# Side-chain replacements in a minibinder against ribonuclease VapC

The target was the bacterial ribonuclease VapC.

Target sequence: MPLFDTDVLIDILRGKAGAKEAVLKYSGMENLISVITYGEILFGMREHEDEKTLMFLNAFKTVGVEKETAEIALDIKRRSKGHSLELYDCLIAAIAIKRNIPLITRNKKHYPDKRVRVITPEY

Starting binder sequence: SAKAEYALEVIQGRIEQLDDADSLEAVRQLTGKVFLETLLVEDLVSPSEIEEVREKAREHMRKARARARELMS

Predicted structure:
Amino acid sequence: MPLFDTDVLIDILRGKAGAKEAVLKYSGMENLISVITYGEILFGMREHEDEKTLMFLNAFKTVGVEKETAEIALDIKRRSKGHSLELYDCLIAAIAIKRNIPLITRNKKHYPDKRVRVITPEY
Amino acid sequence: SAKAEYALEVIQGRIEQLDDADSLEAVRQLTGKVFLETLLVEDLVSPSEIEEVREKAREHMRKARARARELMS
């Protein structure tokens, strides 16, 4: 069950064939997104896009953030000295670690902690 | 191609799962999966094949939503 990052979902919505191929290649029985990704897509959608965007998001299982997730995210930030990591990226990484699942993203430099299995589609 | 044919079979099976959906949540999830799966393969199949799938999906989704609403009444 892979975890898809926000950038991949945006690329699908923008019609990038490479992003579609990546989802086909890495899809499992369930395809996961974090609630952070869910929120980022919602905040970025325009009003005329609501129906299609929500239908698209319903294809994914949304995973929340718990207290333990936030504690793991802090550990990630502290272990990644020399990287200016944003809270949201640390939380997404923490979800992937906690669930022991790969993270599918184009932004691998945002995820320097080697405990995160990052898969970077090429397109 | 064989890859495209398999993808269409997966979508058809997903559409048929709507016949057994008994909640609005199940209908929404299946509808979303059909939408995504169709979007992923739309450029790999002919326009007539994709439109045929979309038309079938719309009909099954309409029936599934109606049935789910009755069960929630």

None of these binders was made or assayed, and all structures and binding outcomes are predictions.

## Trial 1. Gln29His/Leu44Phe

Gln29His/Leu44Phe improved predicted binding relative to the starting design, the initial reference. In the binder's second helix, Gln29 had only grazed the target's Glu30 and Asn58. His29 hydrogen-bonded to Glu30 and the Asn58 backbone and lay against Ala59, Phe60 and Lys61, as suits a flat ring with polar nitrogens. The binder's Lys33 also gained a hydrogen bond to the backbone of target Met29. Loop position 44 made no lasting contact with either side chain, so histidine was the likelier contributor, although it was not tested alone. Both replacements entered the reference.

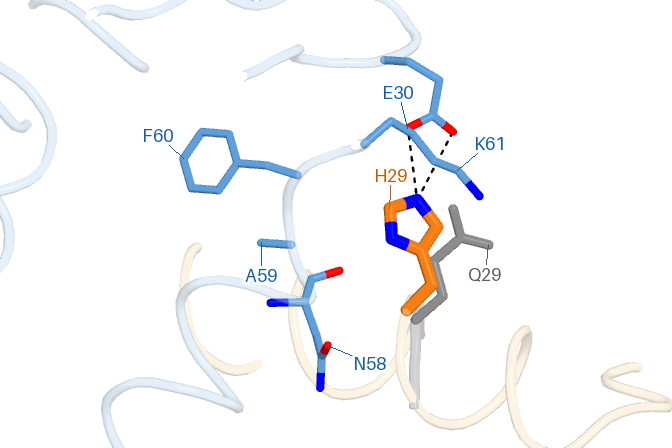
Gln29His beside target Glu30, Asn58, Ala59, Phe60 and Lys61, with the old side chain in gray, the new one in orange and target residues in blue. These views use one predicted model apiece and draw its polar contacts as dashes; some don't hold up in repeat predictions, and the text doesn't count them.

## Trial 2. Phe35Leu

Adding Phe35Leu was expected to make binding much weaker than in the reference. Phe35, in the second helix, had rested against Lys52, Met55 and Phe56 on a target helix, whereas the leucine variant could not be placed reliably. Leucine is hydrophobic but smaller and lacks a ring, suggesting that this patch needed a broad aromatic face. Phe35 was retained.

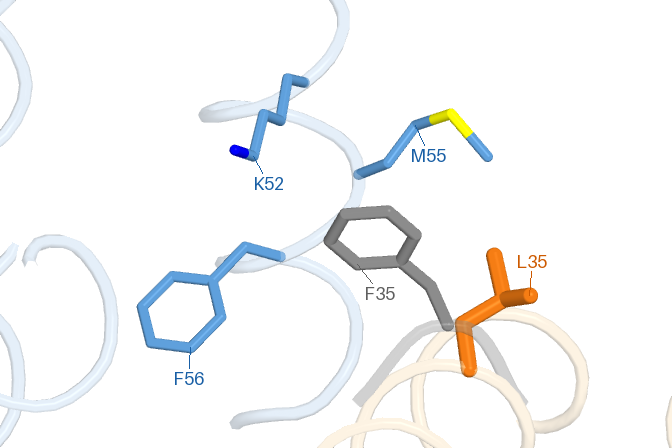
Phe35Leu with target Lys52, Met55 and Phe56.

## Trial 3. His29Asn/Leu36Met

With His29Asn/Leu36Met, the modelled association seemed to deteriorate sharply, and no dependable binding geometry emerged. Asparagine can form hydrogen bonds, but may have been too short to reproduce those of His29. One face of the second helix also carried Leu36, which had fitted against the target's Phe56, Ala59 and Phe60, where the more flexible methionine may have settled less well. Either replacement could have been responsible, and neither was kept.

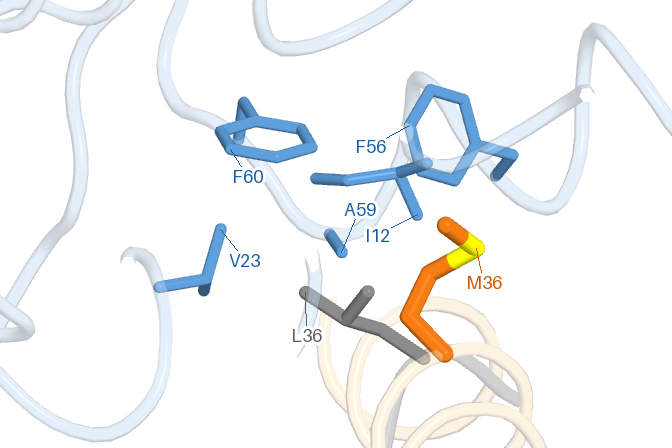
Leu36Met, laid onto the earlier design's pose, with target Ile12, Val23, Phe56, Ala59 and Phe60.

## Trial 4. Arg28Pro

The Arg28Pro variant was set against the reference, and its predicted binding was far inferior. Arg28 had made only marginal contact with the target's Asn58, yet the variant's position on the target became uncertain. Proline lacks the amide hydrogen needed within a helix, so it probably distorted the second helix immediately before His29. The replacement was discarded.

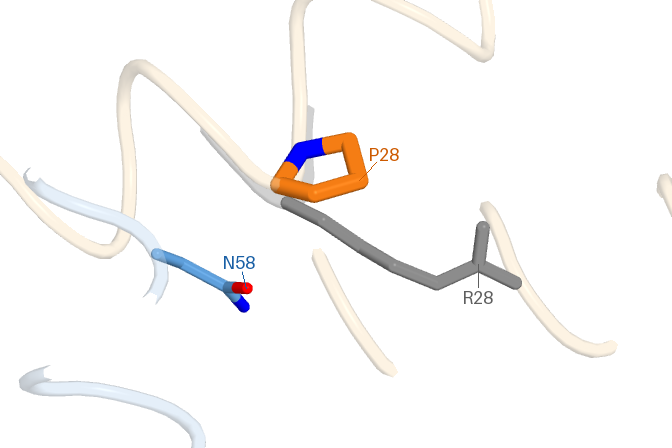
Arg28Pro near target Asn58.

## Trial 5. Glu59Gln

The computed result for Glu59Gln was a gain in binding. This binder position lay in the third helix and made no persistent contact with the target before or after its negative charge was removed. Elsewhere, the binder's Thr31 lost its contact with target Met55. The contacts did not explain the gain, but Gln59 was carried forward.

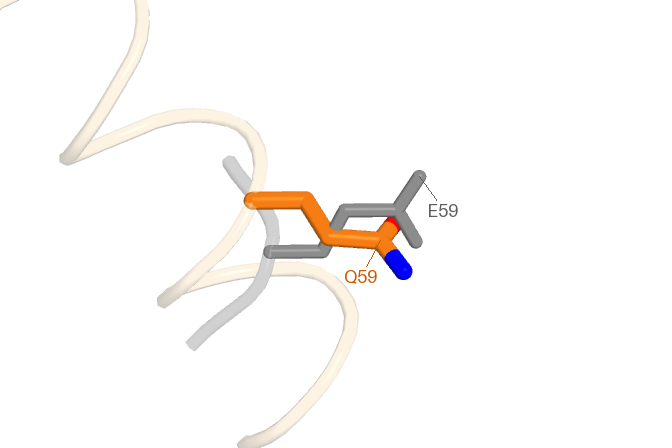
Glu59Gln, with no target residue close enough to be drawn.

## Trial 6. Arg28Gly

The predicted interaction between the target and the Arg28Gly variant suffered severely, leaving no well-defined complex. Losing a glancing contact with the target's Asn58 seemed too little to account for this. Glycine and proline both favor helices poorly, so the two results at binder position 28 suggested that arginine mattered chiefly in supporting the second helix. Arg28 remained.

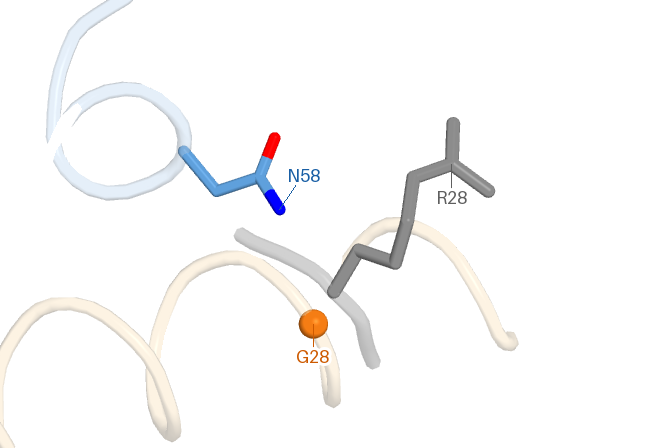
Arg28Gly, laid onto the earlier design's pose, near target Asn58.

## Trial 7. Gly32Ala

Gly32Ala greatly weakened predicted binding relative to the reference. Gly32, in the second helix, had lightly brushed the target's Met55, Asn58 and Ala59, and with alanine no convincing arrangement was found. Alanine normally stabilizes a helix, so the likely explanation was steric: the two proteins may have approached too closely here to admit even a methyl group. Glycine was kept.

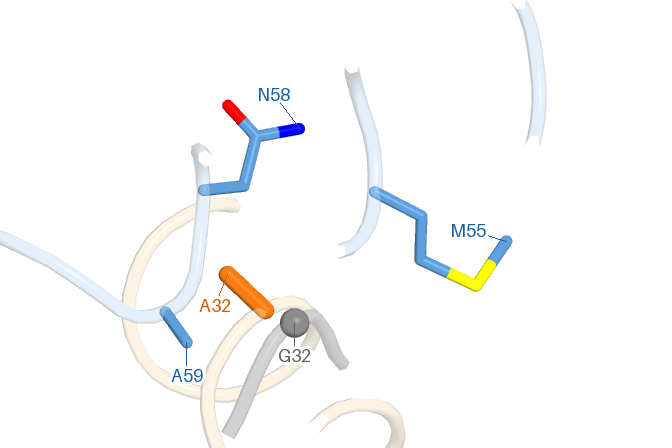
Gly32Ala, laid onto the earlier design's pose, facing target Met55, Asn58 and Ala59.

## Trial 8. Phe35Ile/Leu39Phe

Introducing Phe35Ile/Leu39Phe was expected to make binding far weaker, and the variant could not be positioned with any certainty. Isoleucine removed the ring that had covered the target's Lys52, Met55 and Phe56, as leucine had done earlier. Further along the helix, Leu39 had hydrogen-bonded through its backbone to target Lys20. That bond required no particular side chain, although phenylalanine might have crowded it. The two effects could not be separated, and the reference stood.

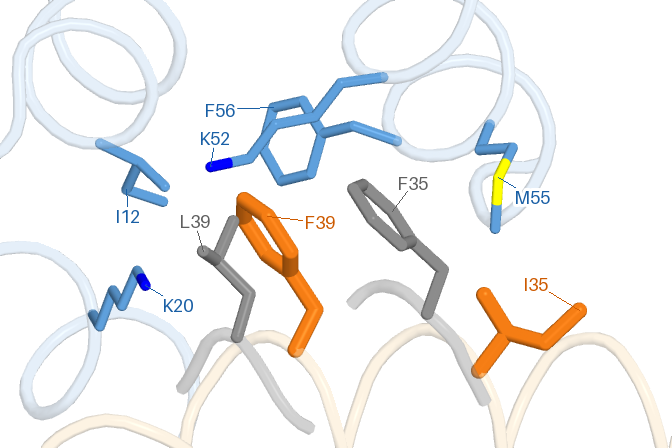
Leu39Phe and Phe35Ile with target Ile12, Lys20, Lys52, Met55 and Phe56.

## Trial 9. His29Phe/Phe35His

With His29Phe/Phe35His, predicted association seemed to decline steeply, and the binder had no reliable placement. The exchange preserved a ring at both positions but reversed their polarity. Phenylalanine could not supply the side-chain hydrogen bonds of His29 to the target's Glu30 and Asn58, while histidine offered a smaller, more polar surface to Met55 and Phe56. The rings were evidently not interchangeable, although either mismatch might have sufficed. Neither replacement was adopted.

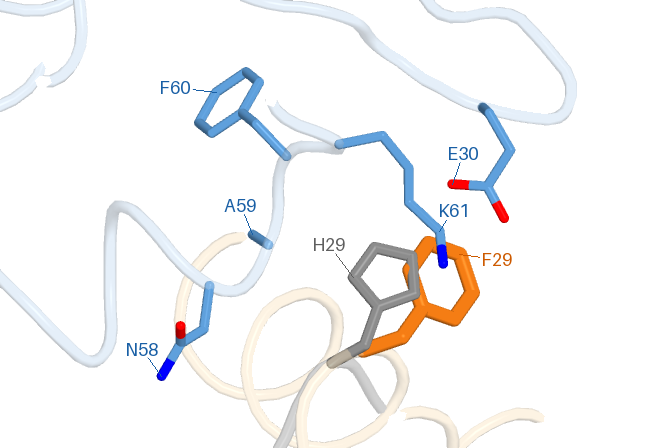
His29Phe, laid onto the earlier design's pose, with target Glu30, Asn58, Ala59, Phe60 and Lys61.

## Trial 10. His29Trp/Gly32His/Lys33Leu

Compared with the reference, His29Trp/Gly32His/Lys33Leu was far inferior in computed binding and yielded no trustworthy complex. Tryptophan enlarged the hydrogen-bonding ring at position 29, and histidine added bulk where even alanine had been poorly tolerated. Leucine could form neither the salt bridge of Lys33 to target Glu30 nor its hydrogen bond to the Met29 backbone. Crowding at position 32 was a plausible cause but was not isolated, and all three replacements were dropped.

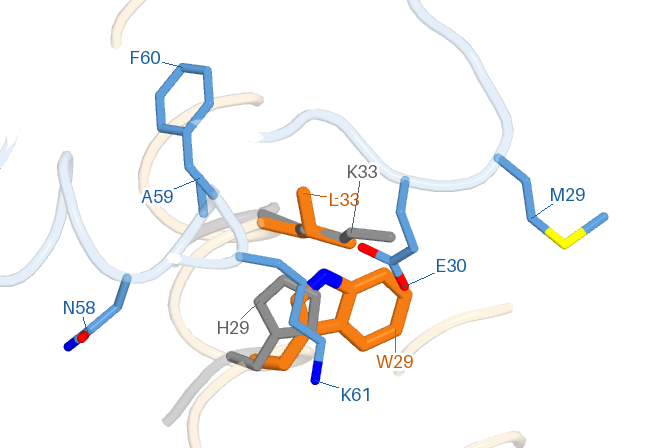
His29Trp and Lys33Leu, laid onto the earlier design's pose, with target Met29, Glu30, Asn58, Ala59, Phe60 and Lys61.

## Trial 11. Glu5Asp/Phe35Tyr

For Glu5Asp/Phe35Tyr, the prediction was a gain in binding. Tyr35 met the same target residues as phenylalanine had, Lys52, Met55 and Phe56, and the binder's Thr31 regained contact with Met55. Position 5, in the first helix, made no stable contact in either form. Tyrosine preserved the six-membered ring that leucine, isoleucine and histidine lacked, which probably explained its acceptance, but the gain could not be assigned to its hydroxyl. Both replacements joined the reference.

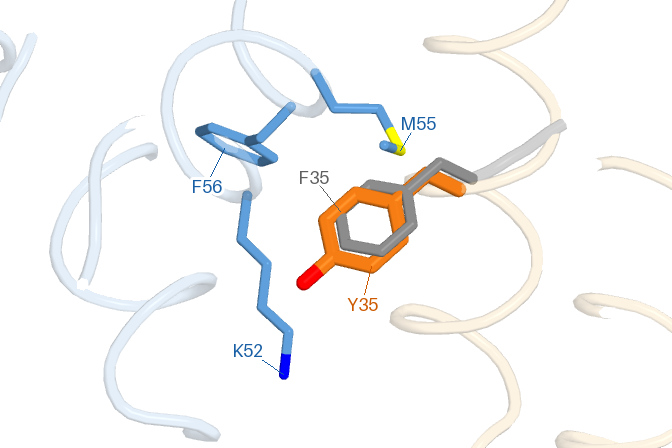
Phe35Tyr with target Lys52, Met55 and Phe56.

## Trial 12. Tyr35Phe/Leu40Asn/Glu42Asp

The modelled interaction suffered heavily with Tyr35Phe/Leu40Asn/Glu42Asp, and the mode of binding was unresolved. Near the end of the second helix, Leu40 had nestled against the target's Lys20, Val23 and Leu24, a largely nonpolar surface ill suited to asparagine. Glu42 had formed a salt bridge with Lys20, which the shorter aspartate might not reach. Phe35 had served in earlier references, making the other two replacements likelier causes without excluding it. The variant was set aside.

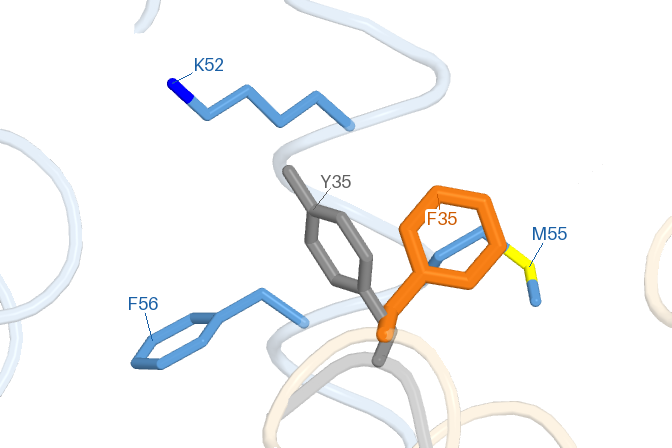
Tyr35Phe with target Lys52, Met55 and Phe56.

## Trial 13. His29Gln/Tyr35Phe

His29Gln/Tyr35Phe strongly weakened predicted binding relative to the reference, and no credible complex was obtained. Both replacements restored starting residues, removing the histidine that bonded to target Glu30 and Asn58 and the hydroxyl from the ring beside Met55 and Phe56. The loss was consistent with a preference for His29, Tyr35 or both, although the contacts did not explain its severity. Both residues stayed in the reference.

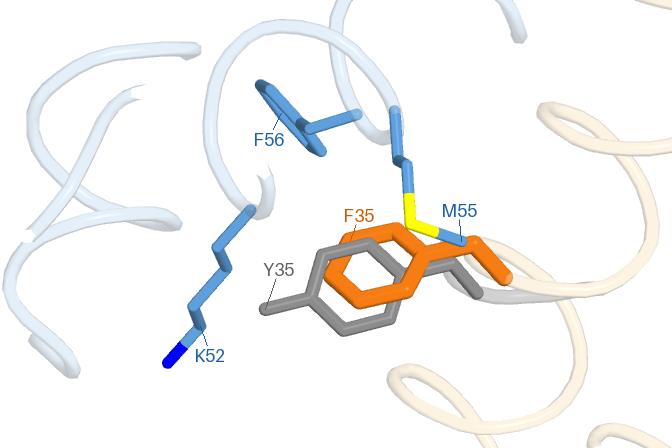
Tyr35Phe beside target Lys52, Met55 and Phe56.

## Trial 14. Lys33Gln

Adding Lys33Gln was predicted to make binding much weaker, with the binder's placement left in doubt. Lys33, in the second helix, had paired with the target's Glu30 and lain against Ala59. Neutral glutamine could not form that salt bridge, which suggested that this reference depended on it. The replacement was not retained.

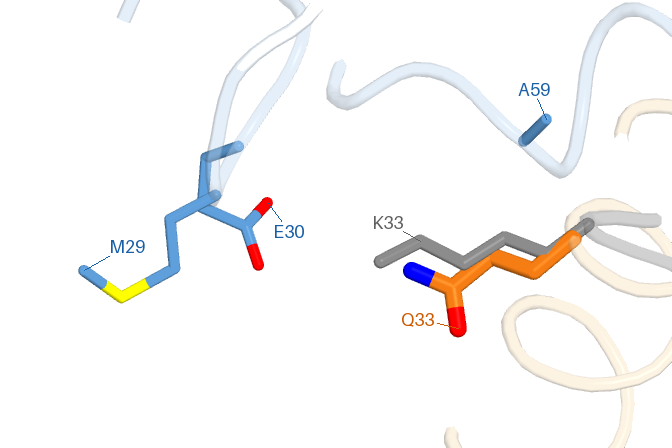
Lys33Gln with target Met29, Glu30 and Ala59.

## Trial 15. Thr31Ile/Lys33Gln

With Thr31Ile/Lys33Gln, the modelled association seemed to improve. Gln33 kept the contact with target Ala59 but lost the salt bridge, while Ile31, like threonine before it, touched Met55. The binder's Leu39, Leu40 and Phe44 gained contacts with target Lys20, Ile12 and Ala17, respectively, and Tyr35 lost its contact with Lys52.

Because Lys33Gln alone had fared so poorly, the difference was attributable to Ile31. Its larger, nonpolar side chain probably suited Met55 better and made the salt bridge dispensable. Whether Gln33 itself helped was unknown, since Ile31 was never paired with lysine. Both were carried forward.

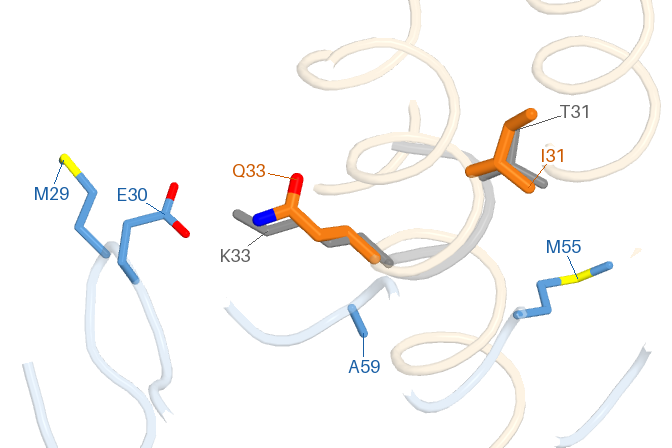
Lys33Gln and Thr31Ile with target Met29, Glu30, Met55 and Ala59.

## Trial 16. Ala2Pro/Glu37Ile/Arg65Lys

Set against the reference, Ala2Pro/Glu37Ile/Arg65Lys proved superior in predicted binding. Positions 2 and 65, in the first and third helices, had no sustained contact with the target before or after. Ile37, like Glu37, only skimmed target Leu24, but the binder's Lys3 and Val41 now came against that leucine. Exchanging a charge for a hydrophobic group may have encouraged closer packing there, although no replacement was isolated. All three were kept.

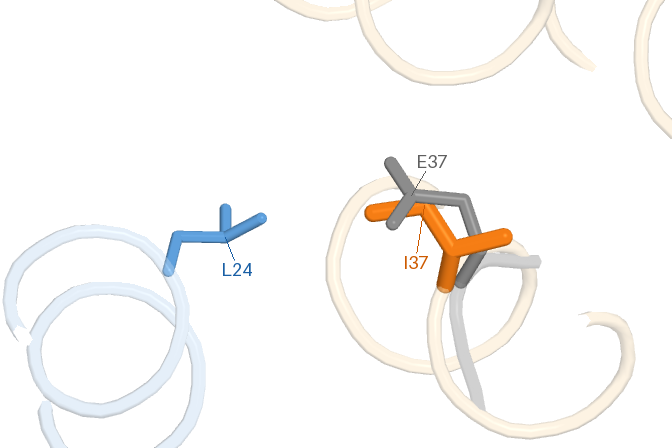
Glu37Ile near target Leu24.

## The best design and the preferences of the target

The variant from trial 16 was the best overall. Its interface was modelled with confidence, and its predicted binding was far better than that of the starting design.

Final binder sequence: SPKADYALEVIQGRIEQLDDADSLEAVRHLIGQVYLITLLVEDFVSPSEIEEVREKARQHMRKAKARARELMS

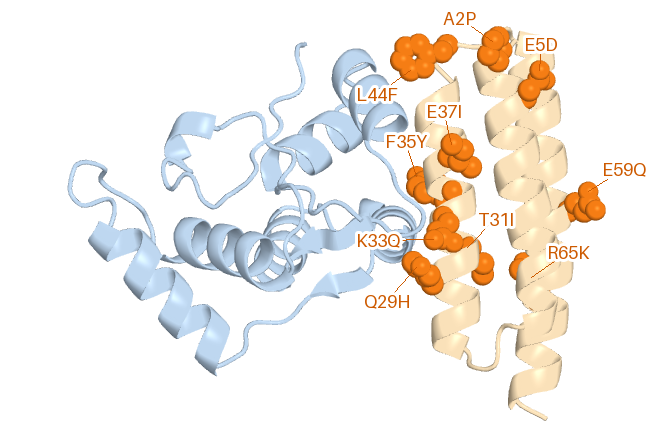
The whole final complex, with the target in pale blue, the binder in pale orange and side chains that differ from the start as orange spheres.

The predictions favored a binder whose second helix covered two neighboring hydrophobic patches. At the target's Met55, Phe56, Ala59 and Phe60, they favored a nonpolar Ile31, a six-membered aromatic ring at position 35, with tyrosine in the best design, and Leu36. Around the target's Ile12, Ala17, Val23 and Leu24, the final model placed the binder's Leu40, Val41 and Phe44, supported by Tyr6, although these were not examined individually.

Polar contacts flanked this core. His29 hydrogen-bonded to the target's Glu30 and Asn58 backbone. Target Lys20 engaged the binder's acidic Glu42 and Asp43 and the Leu39 backbone, while the binder's Lys3 paired with target Glu21.

The predictions disfavored any side chain tried in place of Gly32, helix-disrupting residues at position 28, leucine at position 35, and removal of the Lys33 charge without Ile31. Variants that replaced His29, Leu36, Leu39, Leu40 or Glu42 also fared poorly, but always alongside other replacements, so the case for preserving each was less direct.